Interviewer: The target is a DUF4296 domain-containing protein from Bacteroidota.

Target sequence: MIRFAFISLVIVISSCSRSIERIPEPENLIPRDKMVTVLKEMMKLEAHVQANYGQVSKYYKVMERSGDSLLSTYNLDRVSFESAMDYYGSRQDEMKKIYTESLDQMNEELGKLEAESKSEEINKL

Starting binder: QRKKRINYFVKFLLMLLQVQGDKESREVLEEMEELMENGEDVDESSPAFQEVVEKIKKVVRKALAQ

Folding the sequences together gives this model.
């Protein structure tokens, strides 16, 4: 028996305050623009770790450690990141916009890297 | 009963699948939900959990490659 009540990550359904939007922000909510940057960096990190660590047990350990370091670089920790994911994730329209902006920044970075790489090849010739 | 806490980076991956919202992503989300409901298999030592994480990795990679 699958229960949608266990999808707390996917849909946050308040049992008592739906009609009054009085759900408080976390005390140290990651600002939206910073969340865009952090999600972008987490996606880049995951892609790197997956490419270099094929075994799930190793991937899991490396991703956890590398993720901790990434969050620390932005003066964040697991709790603040999890709280932000819960908050923004409960607002699916906002979460999708944040995700889209993260992808746009990542694609922009890839385009710049490709241009730089081609310039280096030309100089090398 | 149990803590229901998965590691924060797995939570991050599941959030990406939620936002993607396509059929493949939703199927993997349902597999993770079923795994969590069975109650014992949400750590890296569990073969069942490892299989679901592999599916998550593949679906996320396909989405990011586009």

Designer: Every structure and binding outcome here is a computed prediction, not a measurement.

Interviewer: The first mutant changes binder Tyr8 to Asn and Phe9 to Tyr. What happens?

Designer: The pair is computed to be unfavorable. Tyr8 rests against target Met42, Leu71, Arg78 and Phe81 and hydrogen-bonds to Asp68, whereas the small Asn only grazes the surface. The binder shifts, and Tyr9 takes over the Asp68 bond but gives up target Tyr59 and Tyr60. One ring apparently cannot do the work of both.

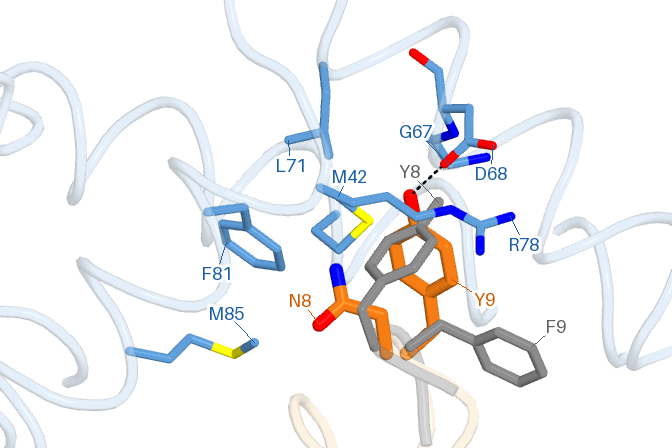
Tyr8 to Asn and Phe9 to Tyr near target Met42, Asp68 and Phe81, with old side chains gray, new ones orange and target residues blue. In every panel, a dashed line is a polar contact in that particular model; the text follows the consensus of the predictions, so the two can differ.

Interviewer: What about Lys11 to Arg with Lys57 to Leu?

Designer: That is predicted to diminish binding. Arg11 keeps the salt bridge to target Asp86 and adds one to Glu82, but leaves Met85. Leu57 stays against target Tyr59, while binder Val53 loses it. These mixed changes don't single out either edit.

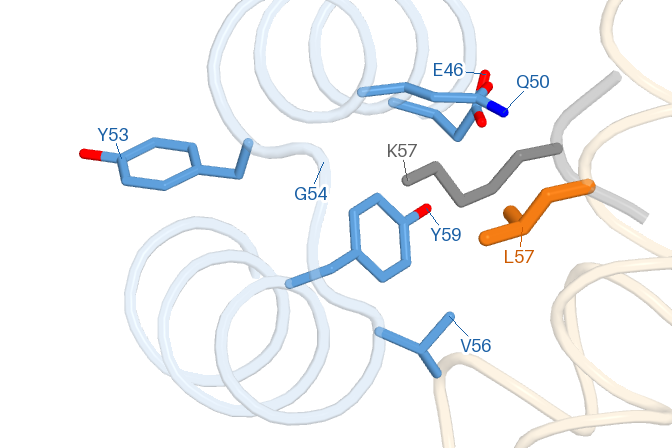
Lys57 to Leu beside target Gln50 and Tyr59.

Interviewer: And Tyr8 to Trp with Glu37 to Tyr?

Designer: This mutant is computed to be unfavorable. Trp8 covers much of the same site but loses target Leu71 and the hydrogen bonds to Glu64 and Asp68. Position 37 makes no lasting contact either way, so the likelier explanation is that the site suits tyrosine's shape and hydroxyl.

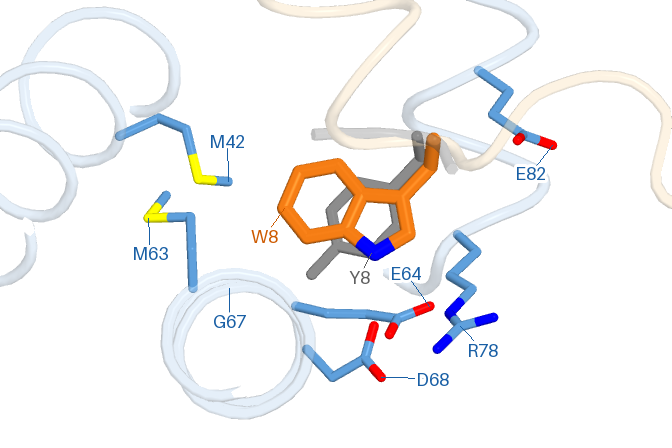
Tyr8 to Trp among target Met42, Asp68 and Arg78.

Interviewer: Suppose Lys11 to Arg comes with Ala48 to Lys?

Designer: Predicted binding is essentially unchanged, so the parent stays. Arg11 again trades target Met85 for a salt bridge to Glu82, and neither residue at position 48 engages the target.

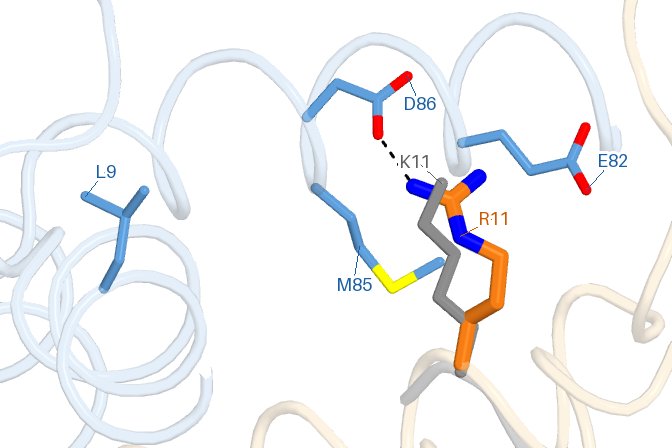
Lys11 to Arg near target Glu82, Met85 and Asp86.

Interviewer: How about Glu44 to Pro with Glu54 to Gln?

Designer: Together they are predicted to boost binding, and this mutant becomes the parent. Pro44 keeps the loop's contact with target Tyr60. Gln54 still touches target Val56 and adds a hydrogen bond to the backbone of target Gly54. Proline may steady the loop, and shedding negative charge may help near target Glu64, but the edits can't be separated.

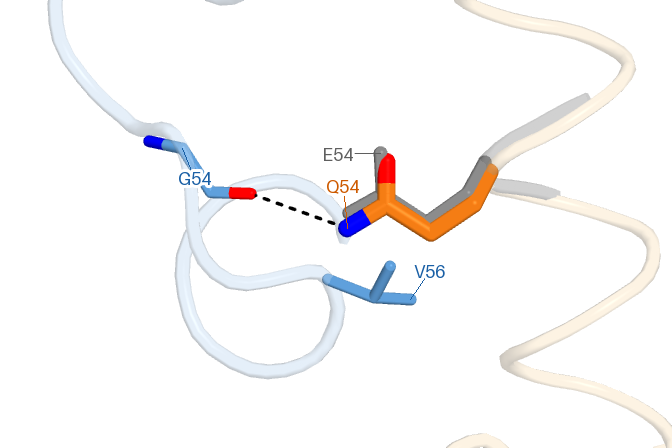
Glu54 to Gln beside target Gly54 and Val56.

Interviewer: On that parent, what do Asn7 to Asp and Lys57 to Leu do?

Designer: They are computed to be favorable, and both carry forward into a new parent. Asp7 hydrogen-bonds to target Tyr60 instead of Glu64, though it sits near Glu64's like charge. Leu57 loses lysine's bond to target Gly54 but keeps Gln50 and Tyr59, where a nonpolar side chain plausibly suits the aromatic ring. Leu57 also appeared in an unfavorable mutant, so its effect may depend on context.

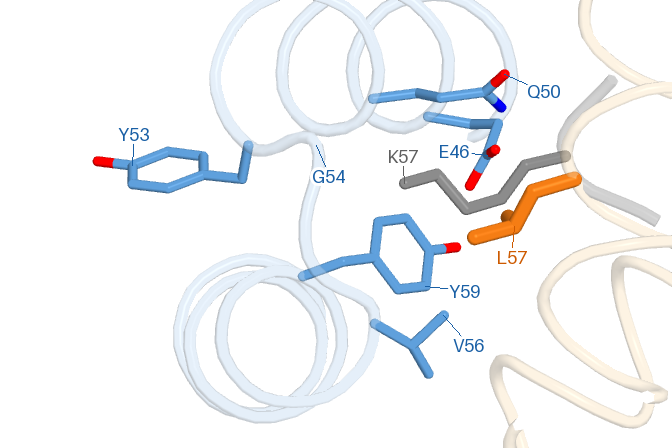
Lys57 to Leu near target Gln50, Gly54 and Tyr59.

Interviewer: Next, Pro44 to Ile with Leu57 to Pro?

Designer: Those are predicted to diminish binding sharply. Ile44 loses target Tyr60, Pro57 loses target Gln50, and the binder moves. Position 57 lies within the binder's third helix, which proline probably distorts because it lacks a backbone amide hydrogen.

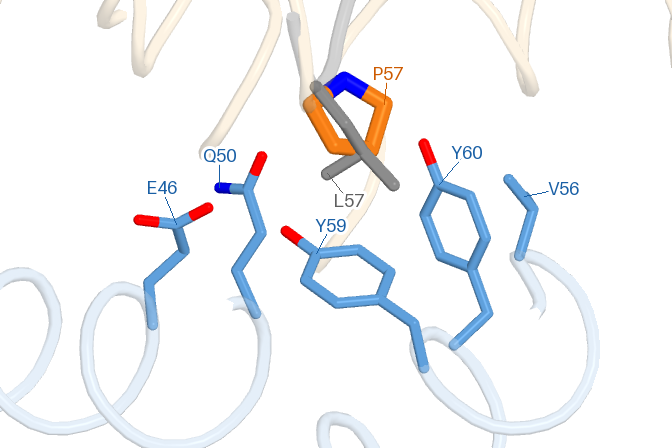
Leu57 to Pro near target Gln50 and Tyr59.

Interviewer: What of Tyr8 to Pro with Lys11 to Arg?

Designer: The computed effect is strongly unfavorable. Pro8 retains only target Arg78 and Glu82, without tyrosine's hydrogen bonds, and Arg11 holds Asp86 but not Met85. The binder shifts, with its Phe9 moving toward the vacated site. Losing Tyr8 is the likely cause, since Arg11 is tolerated elsewhere.

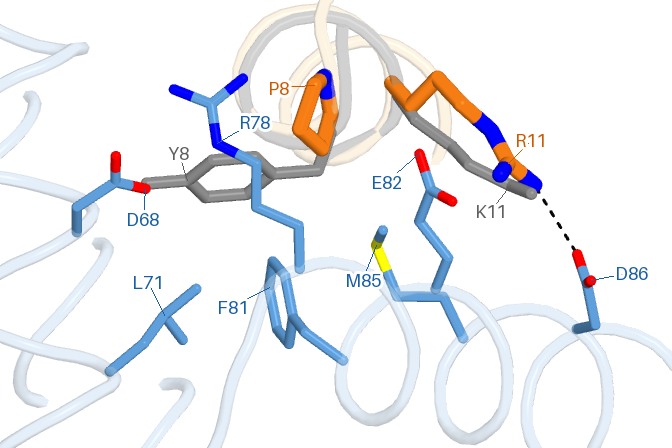
Tyr8 to Pro and Lys11 to Arg near target Asp68, Arg78 and Asp86.

Interviewer: And Asp7 to Asn with Lys11 to Arg?

Designer: This pair is predicted to diminish binding greatly. Asn7 bonds to target Glu64 in place of Tyr60, and Arg11 bridges Glu82 and Asp86. In the shifted pose, binder Arg5 loses the salt bridge it has to Glu82 in the parent. The arginines may compete, or the Tyr60 bond may matter.

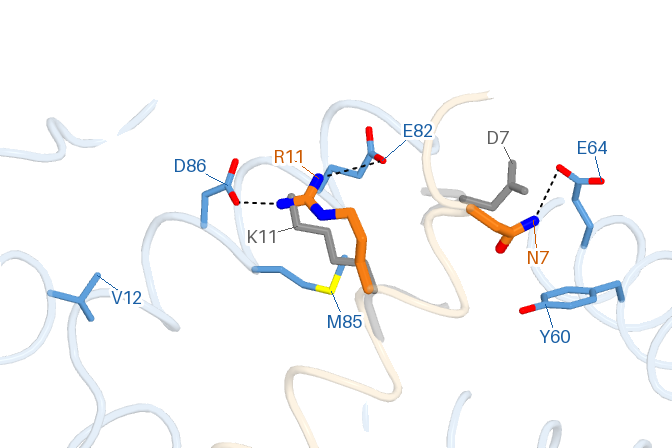
Asp7 to Asn and Lys11 to Arg near target Tyr60, Glu64 and Glu82.

Interviewer: How does Asp7 to Ser fare with Gln54 to Glu?

Designer: It is computed to be highly unfavorable. Ser7 touches target Tyr60 without aspartate's hydrogen bond, while Glu54 keeps the contact with target Val56. The lost bond may contribute, as may the restored charge at 54.

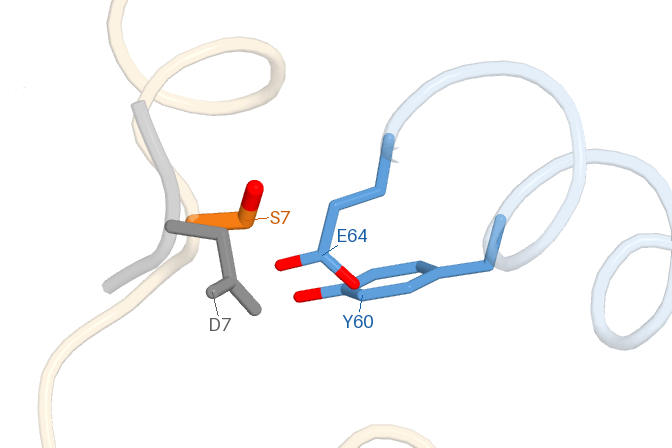
Asp7 to Ser beside target Tyr60 and Glu64.

Interviewer: What about Lys11 to Arg with Arg61 to Lys?

Designer: The prediction is about level, and the parent is kept. Arg11 once more exchanges target Met85 for Glu82, and Lys61 leans on target Gln50 as arginine does. Either long, positive side chain seems acceptable at these positions.

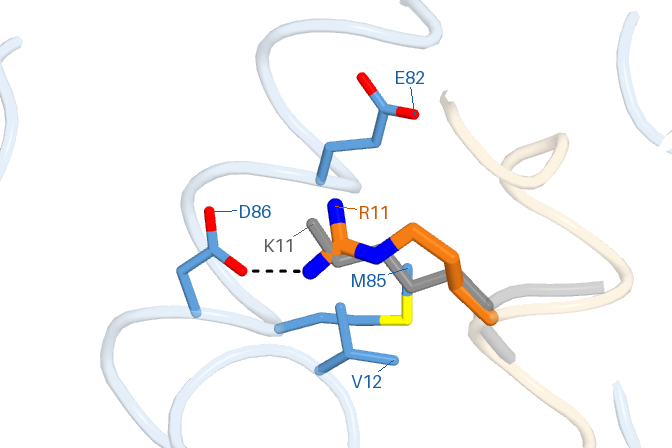
Lys11 to Arg near target Glu82 and Asp86.

Interviewer: Now Phe9 to Ile with Leu57 to His?

Designer: A large drop in binding is predicted. Ile9 still meets target Tyr60, Met63 and Glu64, and His57 still meets Gln50 and Tyr59, though its backbone bond to Gln50 goes. Binder Met15 and Arg61 also lose contacts, but these changes don't readily explain so large a drop.

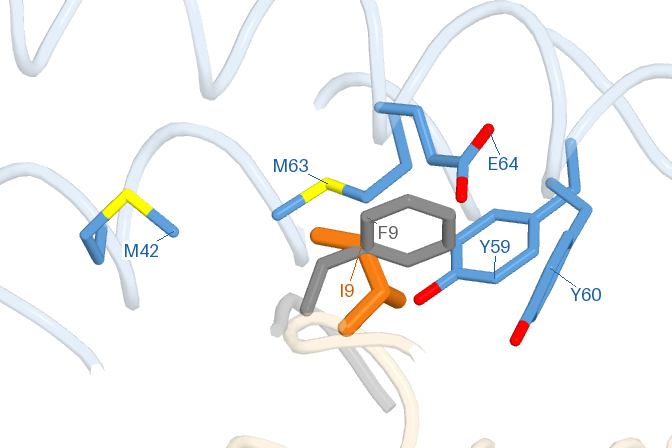
Phe9 to Ile among target Tyr60, Met63 and Glu64.

Interviewer: And Lys4 to Thr with Leu64 to Gln?

Designer: That mutant is computed to be very unfavorable. Leu64 sits against target Met43, while the polar Gln only brushes that largely hydrophobic patch. Thr4 merely skims target Arg78, which Lys4 doesn't engage. The binder shifts and its Asp7 leaves target Tyr60, plausibly because the leucine anchor is gone.

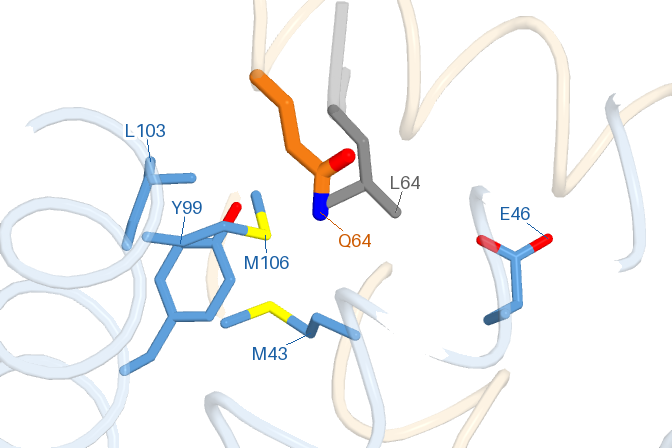
Leu64 to Gln near target Met43, Tyr99 and Leu103.

Interviewer: What do Lys4 to Val and Asp7 to Tyr give?

Designer: They are predicted to diminish binding substantially. Position 4 stays free of the target. Tyr7 lies against target Tyr60 and Glu64, removing the like-charge pairing but also the Tyr60 hydrogen bond, and the binder moves. Added bulk seems a poor substitute for that bond.

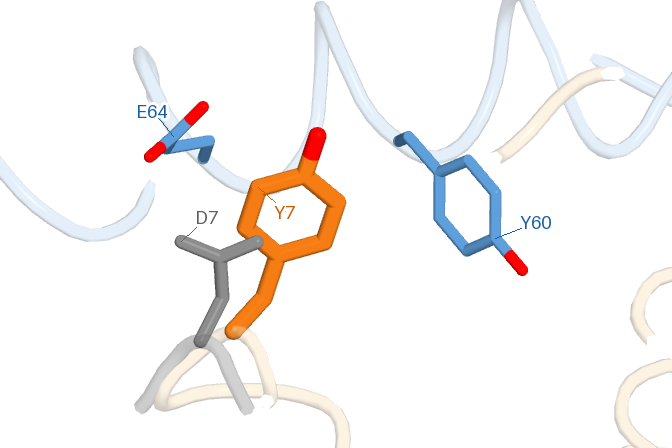
Asp7 to Tyr beside target Tyr60 and Glu64.

Interviewer: How about Lys3 to Phe with Arg5 to Glu?

Designer: The pair is computed to be markedly unfavorable. Position 3 has no stable contact before or after, but Glu5 forfeits the salt bridge to target Glu82, and the pose changes. A negative charge probably suits this acidic region poorly.

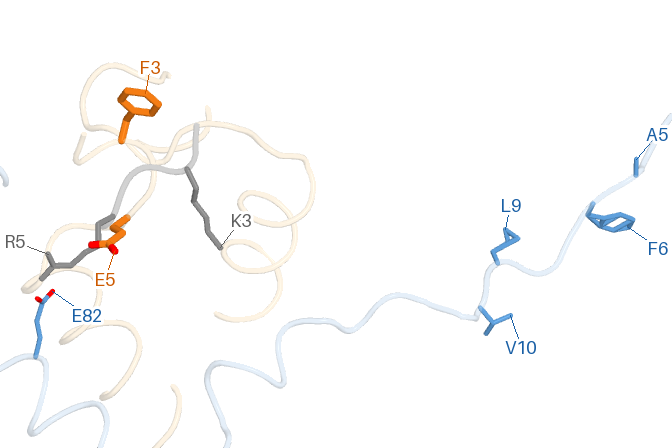
Lys3 to Phe and Arg5 to Glu, with target Phe6, Leu9 and Glu82.

Interviewer: And Asp7 to Asn with Leu13 to Phe?

Designer: These are predicted to diminish binding severely. In the parent, Asp7 bonds to target Tyr60 and Leu13 touches target Glu46. The mutant can't be placed reliably on the target, so its contacts offer no explanation.

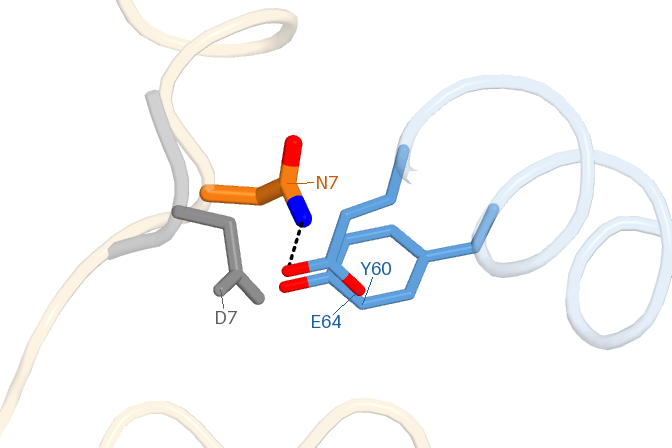
Asp7 to Asn, with target Tyr60 and Glu64.

Interviewer: Which design comes out best overall?

Designer: The parent carrying Asn7 to Asp, Glu44 to Pro, Glu54 to Gln and Lys57 to Leu. It is predicted to bind better than the start, with a confidently modelled interface.

Final binder: QRKKRIDYFVKFLLMLLQVQGDKESREVLEEMEELMENGEDVDPSSPAFQEVVQKILKVVRKALAQ

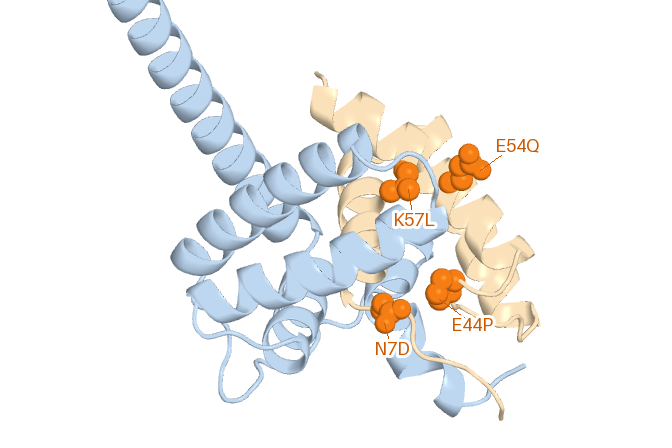
The final complex, with the target pale blue, the binder pale orange and side chains that differ from the start as orange spheres.

Interviewer: What does this target want from a binder?

Designer: The predictions favor tyrosine at binder position 8, lying against target Leu71, Arg78 and Phe81 and bonding to Asp68, with phenylalanine at 9 against Tyr60 and Met63. Along that helix, hydrophobic Phe12, Met15, Leu16 and Val19 cover target Leu39, Met42, Met43, Met95 and Tyr99, though none of those positions is varied here.

They also favor aspartate at 7 to bond with target Tyr60, and positive side chains at 5 and 11 facing Glu82 and Asp86. Elsewhere on the binder, they favor proline in the loop at 44, glutamine at 54, and leucines at 57 and 64 against target Tyr59 and Met43.

Because the edits come in pairs, individual effects remain inferences. Still, the predictions argue against replacing Tyr8 or Asp7, putting proline in the third helix, making position 64 polar or reversing the charge at 5.